# Mutating a nanobody against a Paracoccaceae integrase

A glutamate on one helix of the target, an integrase from Paracoccaceae, stood out in the modelled site: the nanobody's CDR1 loop met it with hydrogen bonds from both backbone and side chain. Every structure and outcome here was predicted, and none was measured.

Target sequence: MTKLNDSQLRKLKPTEKTQKIGDGLGLTFVLKPNGSRYWHFNYRWYGKQRTISFGTYPETSLKSARDQRTEAREFLAQKIDPSAERKNSNLAAREAEIAKVRADVHLEELNAD

Starting nanobody: EVQLVESGGGLVQAGGFLRLSCELRGSPGFFYTMAWFRQAPGKEREFVAGMNYNGNAVEFVKGRFTISRDNAKSTVYLQMSSLKPEDTAIYFCARGLARRGMIGPESQDYWGRGTQVTVSS

Modelled complex:
């Protein structure tokens, strides 16, 4: 079920108002008056409205935005909040980097003996 | 069904290069952490490199291995350079939920079958 195509997206021009055009199933193209173009995925989480940015257009293609929507909806089907997983992903990367630094320091201590 | 299919392993001389590939099937992987692990004979599986959905990479083999991804192909890569005999191992691609952490083998929910990398002196 697709409402958008690349031709439509490339022809859209900014106006004085923010334009929001849906592609269905929560995916929305947002065009701001200043020309900024974004992908938003809108969903509900325990009754509250939530929004995730999938990035700017054209850096995030229509196909990529749709693929991200698909995966986010799979998370929702599993009762996992896609917003929380993004936050956890950043934390996991930071924790892994800390673990590397600690391992390197420990190895240097052993070698100093 | 989620599947991880590794390729690109082989025999290479010390100082050489290899590029491993991991195709993600059944999931595009945008919201998961992706990681490479390796296991040498008689040793435990160990973290090599991982990447979050933002493309922030953590690489334990300092300066020699680089993780990257191509979301259009649902593929994660491990570029290996300046290979040494101690890099000889089976290399595994893994996917995990970020809330479980990146570096622990027990934190991963799907594994590839592995690809052998052998570095001769």
């Amino acid at each position: 079920m697709t409402k958008l195509n690349d031709s439509q997206l490339r022809k859209l021009k900014p106006t004085e108002k923010t334009q929001k055009i849906g592609d269905g199933l929560g995916l929305t193209f947002v065009l701001k008056p200043n020309g900024s173009r974004y992908w938003h995925f809108n969903y509900r989480w325990y009754g509250k409205q939530r929004t995730i940015s999938f990035g700017t257009y054209p850096e995030t293609s229509l196909k990529s935005a749709r693929d991200q929507r698909t995966e986010a909806r799979e998370f929702l089907a599993q009762k996992i909040d896609p917003s929380a997983e993004r936050k956890n992903s950043n934390l996991a990367a930071r924790e892994a980097e800390i673990a590397k630094v600690r391992a390197d320091v420990h190895l240097e201590e052993l070698n100093a003996d | 069904e989620v599947q991880l299919v590794e390729s690109g392993g082989g025999l290479v001389q010390a100082g050489g290069f290899l590029r491993l590939s991991c195709e993600l099937r059944g999931s595009p992987g945008f919201f998961y952490t992706m990681a490479w692990f390796r296991q040498a004979p008689g040793k435990e599986r160990e973290f090599v490199a991982g990447m979050n959905y933002n493309g922030n990479a953590v690489e334990f083999v300092k300066g020699r291995f680089t993780i990257s991804r191509d979301n259009a192909k649902s593929t994660v890569y491990l570029q290996m350079s300046s290979l040494k005999p101690e890099d000889t191992a089976i290399y595994f691609c893994a996917r995990g939920l970020a809330r479980r952490g990146m570096i622990g083998p027990e934190s991963q929910d799907y594994w590839g079958r592995g690809t052998q990398v052998t570095v001769s002196s």

With each chain numbered sequentially, not by an antibody scheme, that glutamate was target Glu71. Beside it, binder Phe31 lay in a hydrophobic patch formed by target Phe54, Ala72, Phe75 and Pro82. CDR2 and CDR3 followed the target's helical stretch from Glu85 to Lys100. Each mutant was built on the reference, the best design so far, and its mutations were kept only if it improved on that design.

## Gly29→His + Val58→Lys

The backbone of binder Gly29 in CDR1 hydrogen-bonded to target Glu71, and Val58 in CDR2 rested against target Ala93, Ala96 and Glu97. In predicted binding, the reference had a large advantage. The mutant could not be placed reliably on the target, so no contacts were available to explain the loss.

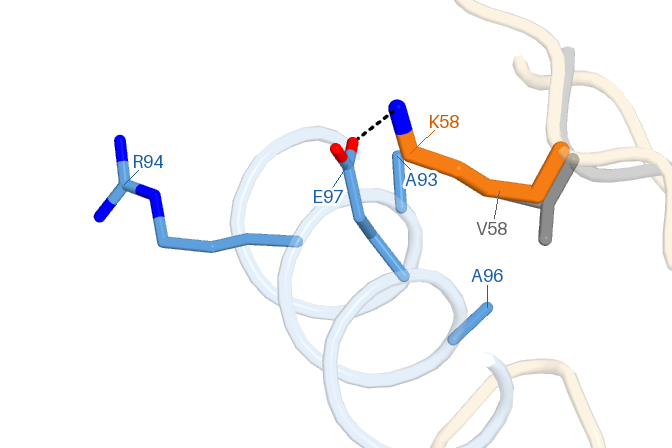
Val58→Lys near target Ala93, Ala96 and Glu97, with the old side chain gray, the new one orange and target residues blue. Only one of the repeated predictions is pictured each time, with dashes for its possible hydrogen bonds; a bond that most other predictions lack is treated as absent in the text.

## Tyr32→Asp + Ile103→Gln

Binder Tyr32 in CDR1 lay against target Glu71 and Phe75, and Ile103 in CDR3 against target Ala96. Set against the reference, the mutant's computed binding was far inferior. Its pose was uncertain, but both mutations put polar groups in place of packing surface, and Asp32 may also have repelled target Glu71.

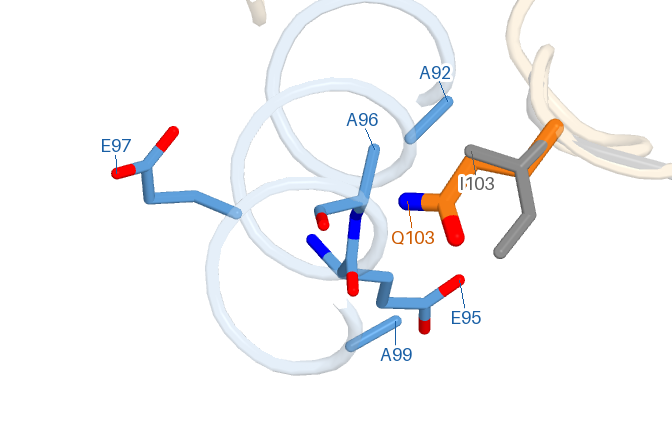
Ile103→Gln, laid onto the earlier design's pose, near target Ala92, Glu95 and Ala96.

## Ser27→Thr

Binder Ser27 in CDR1 hydrogen-bonded to target Glu71. The mutant's predicted affinity came out about even with the reference, so serine stayed. Threonine made the same bond, suggesting that either hydroxyl served and the extra methyl added little.

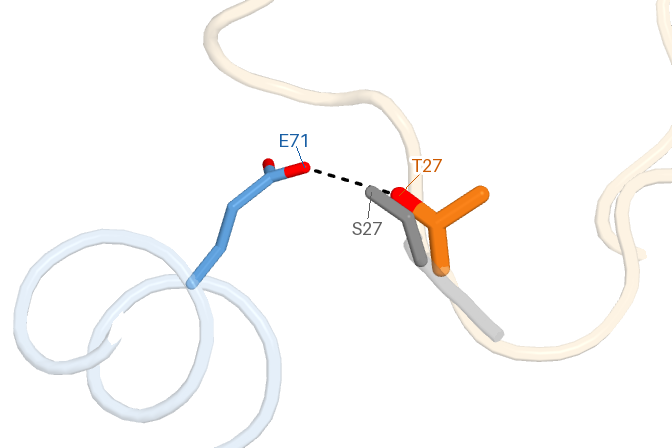
Ser27→Thr beside target Glu71.

## Asn52→Thr + Tyr53→Val

In CDR2, Asn52 contacted target Ser89 and Ala93 and hydrogen-bonded to Asn90, while binder Tyr53 lay against target Arg86 and Ser89, with a backbone hydrogen bond to the latter. The modelled strength of binding grew, and this mutant became the reference.

Thr52 touched only target Ser89, whereas Val53 kept the tyrosine's contacts. Target Ala96 gained binder Phe60 as a partner and lost binder Val58 and Met102. Compact side chains may have seated the loop better on the helix, but neither mutation was tested alone.

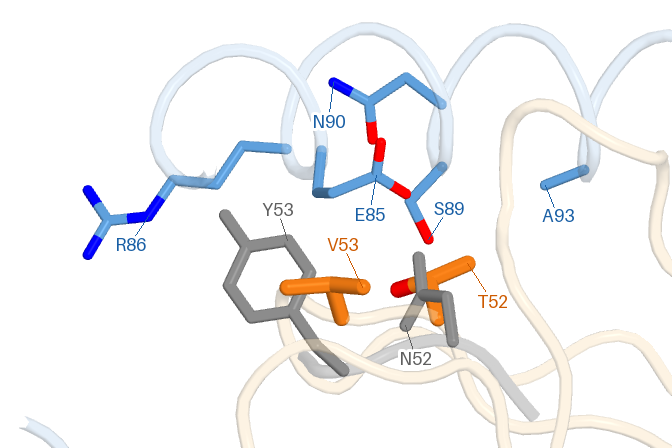
Asn52→Thr + Tyr53→Val with target Arg86, Ser89, Asn90 and Ala93.

## Phe31→Tyr + Val58→Ile

Binder Phe31 occupied the hydrophobic patch, now also reaching target Ile52 and Gln68, and binder Val58 touched target Ala93. Introducing the pair greatly decreased predicted affinity. Tyr31 lost its packing with target Ile52, Gln68, Glu71 and Ala72, although binder Ile58 added target Glu97. A hydroxyl may have been costly to bury in the patch, but the isoleucine could have shared the blame.

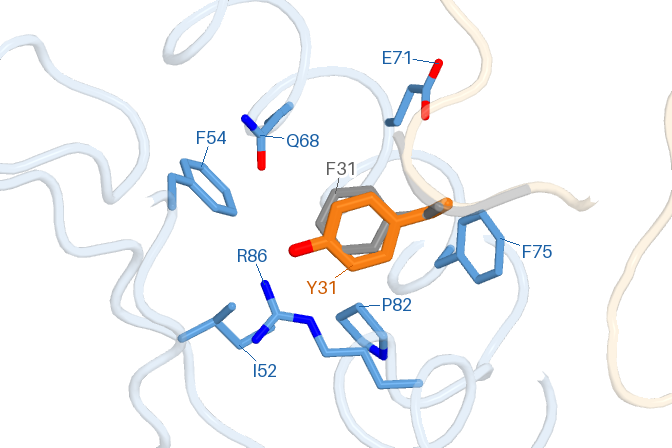
Phe31→Tyr among target Ile52, Phe54, Glu71, Phe75 and Pro82.

## Tyr32→Phe + Glu59→Ala

Binder Tyr32 leaned on target Glu71 and Phe75, while Glu59 in CDR2 only grazed target Glu97. The mutant was predicted to bind the target worse. Phe32 kept the ring's contacts and binder Arg99 gained a salt bridge to target Glu85, but framework Phe60 lost its backbone hydrogen bond to target Lys100. That loss, next to the new alanine, may have outweighed the gain.

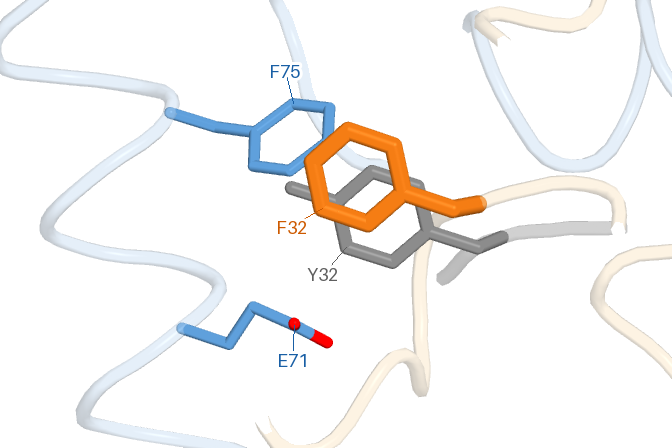
Tyr32→Phe against target Glu71 and Phe75.

## Val58→Lys + Glu59→Ile

Binder Val58 contacted target Ala93, and its neighbour Glu59 brushed target Glu97. The computed binding comparison went heavily to the reference. No dependable pose emerged, as with the earlier Lys58 mutant. A long, charged side chain may have suited this alanine-rich face poorly, though lysine was never tested alone.

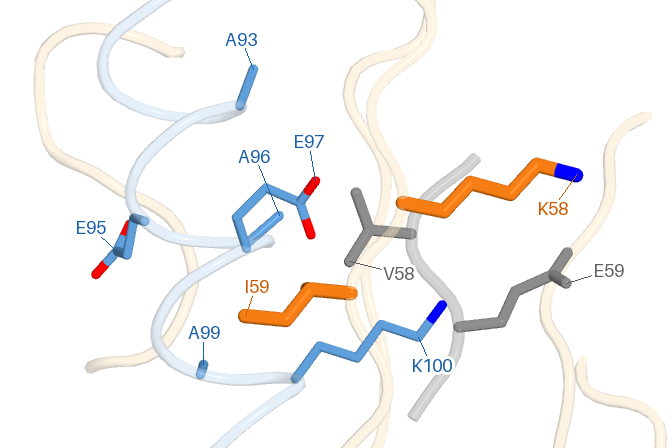
Val58→Lys + Glu59→Ile near target Ala93, Ala96, Glu97 and Lys100.

## Val53→Trp + Ile103→Leu

Binder Val53 sat against target Arg86 and Ser89, and binder Ile103 against target Ala96. Compared with the reference, predicted binding was inferior. Leu103 still reached the alanine, but Trp53 lost both the packing and the backbone hydrogen bond with target Ser89. Binder Phe60 also lost its bond to target Lys100. The bulky indole plausibly shifted CDR2 on the helix.

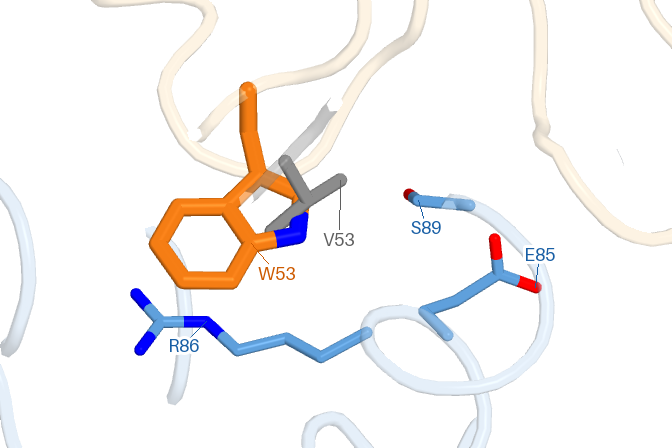
Val53→Trp with target Glu85, Arg86 and Ser89.

## Phe30→Leu

Binder Phe30 in CDR1 lay on target Gln68 and made a backbone hydrogen bond to target Glu71. The mutant's modelled affinity came out behind the reference. Leucine kept the same partners, so the contacts did not explain the decline.

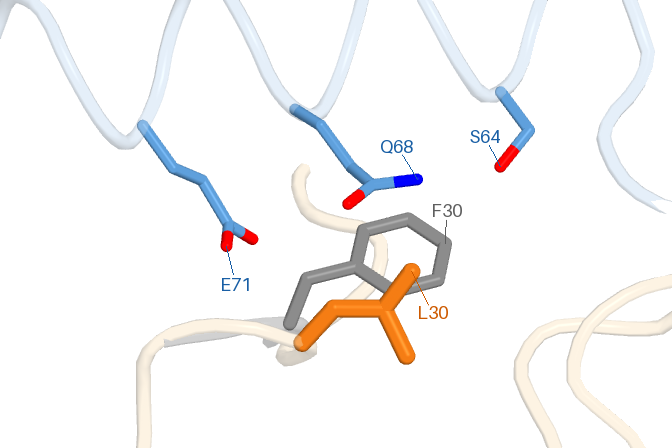
Phe30→Leu near target Ser64, Gln68 and Glu71.

## Arg99→His

Binder Arg99 in CDR3 rested against target Ile80. With histidine, the predicted strength of binding grew, and the mutant became the reference. His99 kept that contact, added target Glu85 and Asn88, and hydrogen-bonded to Glu85 through both backbone and side chain. The shorter imidazole apparently placed a donor at a better distance from the carboxylate than the flexible arginine had.

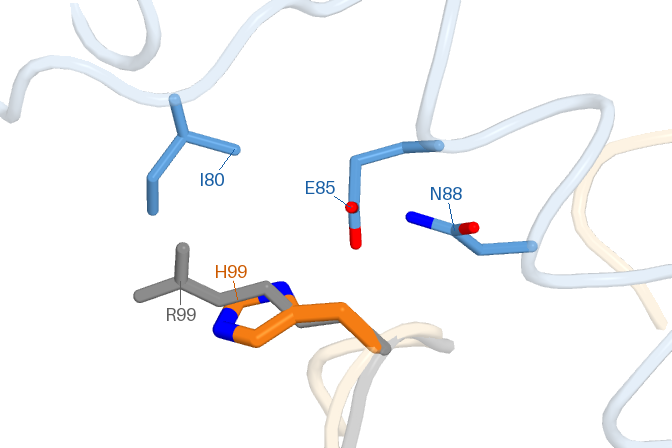
Arg99→His with target Ile80, Glu85 and Asn88.

## Thr33→His

Binder Thr33 in CDR1 made only marginal contact with target Ser89. Introducing histidine decreased the computed affinity. His33 found no stable target partner, binder Phe31 lost target Ile52, and binder Met102 lost target Ala93. The larger ring may have disturbed neighbouring packing while offering nothing in return.

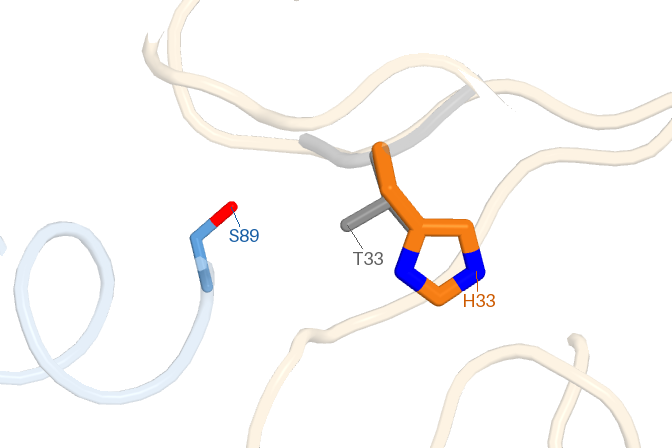
Thr33→His near target Ser89.

## Phe31→Trp + Gly101→Arg

Binder Phe31 filled the hydrophobic patch, and Gly101 in CDR3 skimmed target Ala92. The mutant was predicted to bind far worse. Trp31 reached target Gln68 and Arg86 but lost Ala72, while binder Arg101 hardly met target Glu95. Binder Val53 and Met102 lost target Arg86 and Ala93, respectively. An oversized ring or the loss of a flexible glycine could have strained the fit.

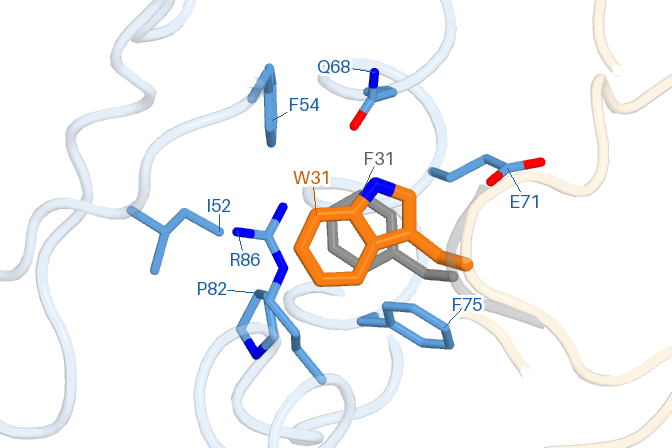
Phe31→Trp among target Ile52, Phe54, Phe75, Pro82 and Arg86.

## Phe30→Leu on the His99 background

Binder Phe30 now touched target Asp67 as well as Gln68, still with its backbone bond to Glu71. The advantage in predicted binding again went to the reference. Leucine preserved these contacts, though binder Val53 lost target Arg86. The repeated result suggested that a flat aromatic ring covered this surface better than a branched chain.

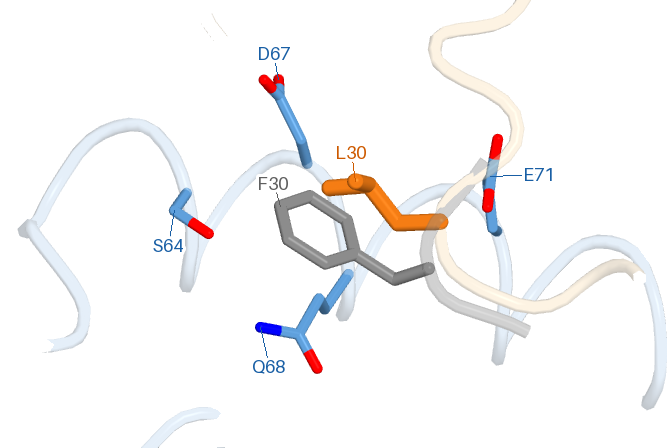
Phe30→Leu near target Asp67, Gln68 and Glu71.

## Phe30→Val + Tyr32→Asn

Binder Phe30 covered target Asp67 and Gln68, and binder Tyr32 covered target Glu71 and Phe75. Set against the reference, the mutant's modelled binding proved far inferior. Val30 lost target Asp67, and Asn32 scarcely reached the tyrosine's partners. Removing both rings probably left CDR1 too little surface against the helix.

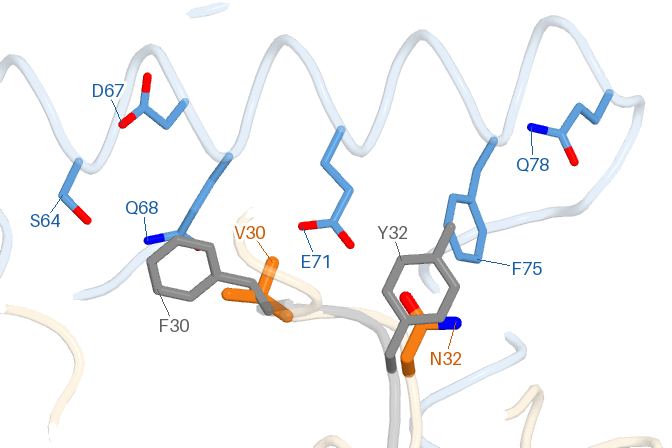
Phe30→Val + Tyr32→Asn with target Asp67, Gln68, Glu71 and Phe75.

## Pro28→Ser + Thr33→His

In CDR1, Pro28 lay against target Asp67 and Glu71, and Thr33 just reached target Ser89. The mutant's predicted affinity came out ahead, and both mutations passed into the reference.

Ser28 contacted target Gln68 and hydrogen-bonded to Glu71 through backbone and side chain, while binder residues 29 to 31 gave up their backbone bonds to that glutamate. Binder Phe30 gained target Ile52 and Phe54, plus a backbone bond to Arg86. Binder His33 remained peripheral. Since it had been unfavorable alone, the gain probably depended on Ser28, whose backbone NH and hydroxyl offered donors that proline lacked.

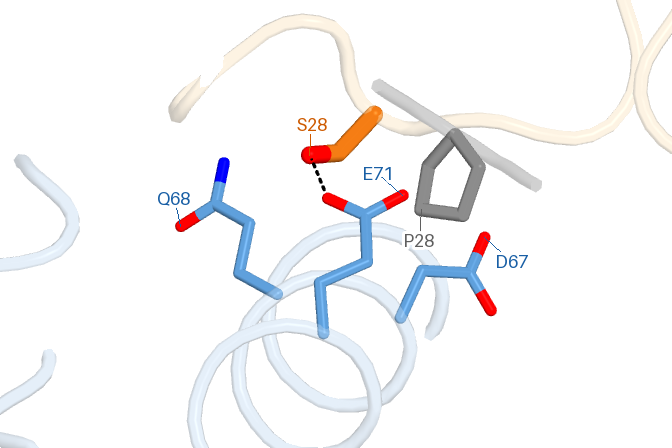
Pro28→Ser with target Asp67, Gln68 and Glu71.

## His99→Arg

Binder His99 lay against target Glu85, hydrogen-bonding through backbone and side chain. On reversion to arginine, the computed strength of binding shrank sharply. A salt bridge replaced those hydrogen bonds, binder Val53 lost its hold on target Ser89, and binder Tyr32 lost target Glu71. Hydrogen-bond geometry appeared to matter more here than opposite charge.

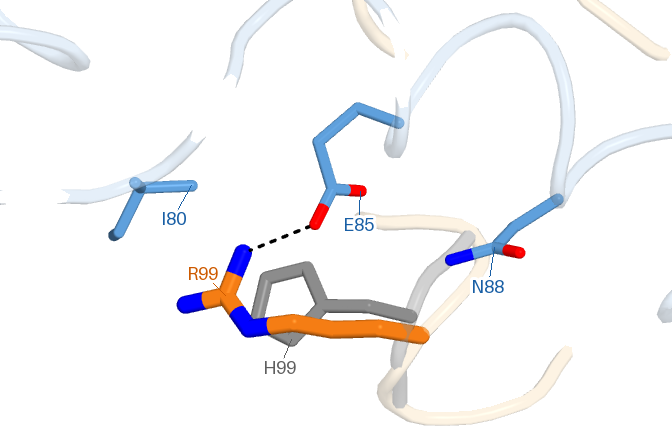
His99→Arg with target Ile80, Glu85 and Asn88.

## Phe31→Leu + His99→Arg

Binder Phe31 spanned the hydrophobic patch, and binder His99 held target Glu85. Introducing both mutations greatly decreased predicted affinity. Leu31 lost target Ile52, Phe54, Gln68 and Arg86, binder Arg99 left target Glu85 for Ile80 and Asn88, and CDR1 returned to its earlier backbone bonding with target Glu71. Leucine probably underfilled the patch, but arginine alone had already caused a large loss, so leucine's share was unclear.

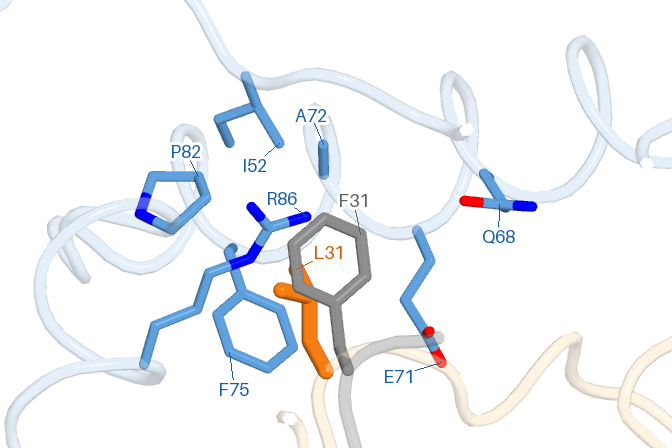
Phe31→Leu among target Ile52, Glu71, Ala72, Phe75 and Pro82.

## The resulting design

The best design carried Pro28→Ser + Thr33→His + Asn52→Thr + Tyr53→Val + Arg99→His. It was predicted to bind far better than the starting nanobody, and its interface was modelled with confidence.

Final sequence: EVQLVESGGGLVQAGGFLRLSCELRGSSGFFYHMAWFRQAPGKEREFVAGMTVNGNAVEFVKGRFTISRDNAKSTVYLQMSSLKPEDTAIYFCARGLAHRGMIGPESQDYWGRGTQVTVSS

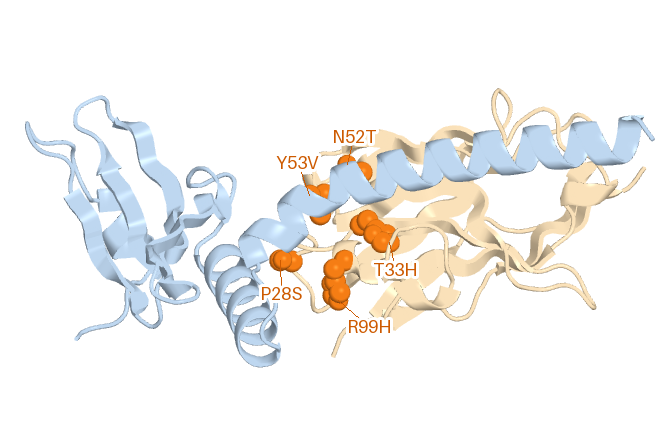
The whole final complex, with the target pale blue, the binder pale orange and side chains that differ from the start as orange spheres.

## What the predictions favored

In CDR1, the predictions favored small hydroxyl side chains at binder positions 27 and 28, donating to target Glu71, followed by aromatic rings. Binder Phe30 and Phe31 covered the patch around target Ile52 and Phe54, with binder Tyr32 alongside on target Phe75. Leucine at 30 was unfavorable by itself. Every replacement at 31 or 32 also fared worse, though always with another mutation.

Along the target's Glu85 to Lys100 stretch, the clearest preference was for histidine over arginine at binder position 99, hydrogen-bonded to target Glu85. The compact binder pair Thr52 and Val53 was favored against target Ser89, while nonpolar binder Val58, Phe60, Met102 and Ile103 covered the alanine-rich face beyond. On the weaker evidence of paired mutations, the predictions argued against tryptophan at binder position 53, lysine at 58, and changes that gave up the backbone hydrogen bonds to target Ser89 and Lys100, even in exchange for a salt bridge.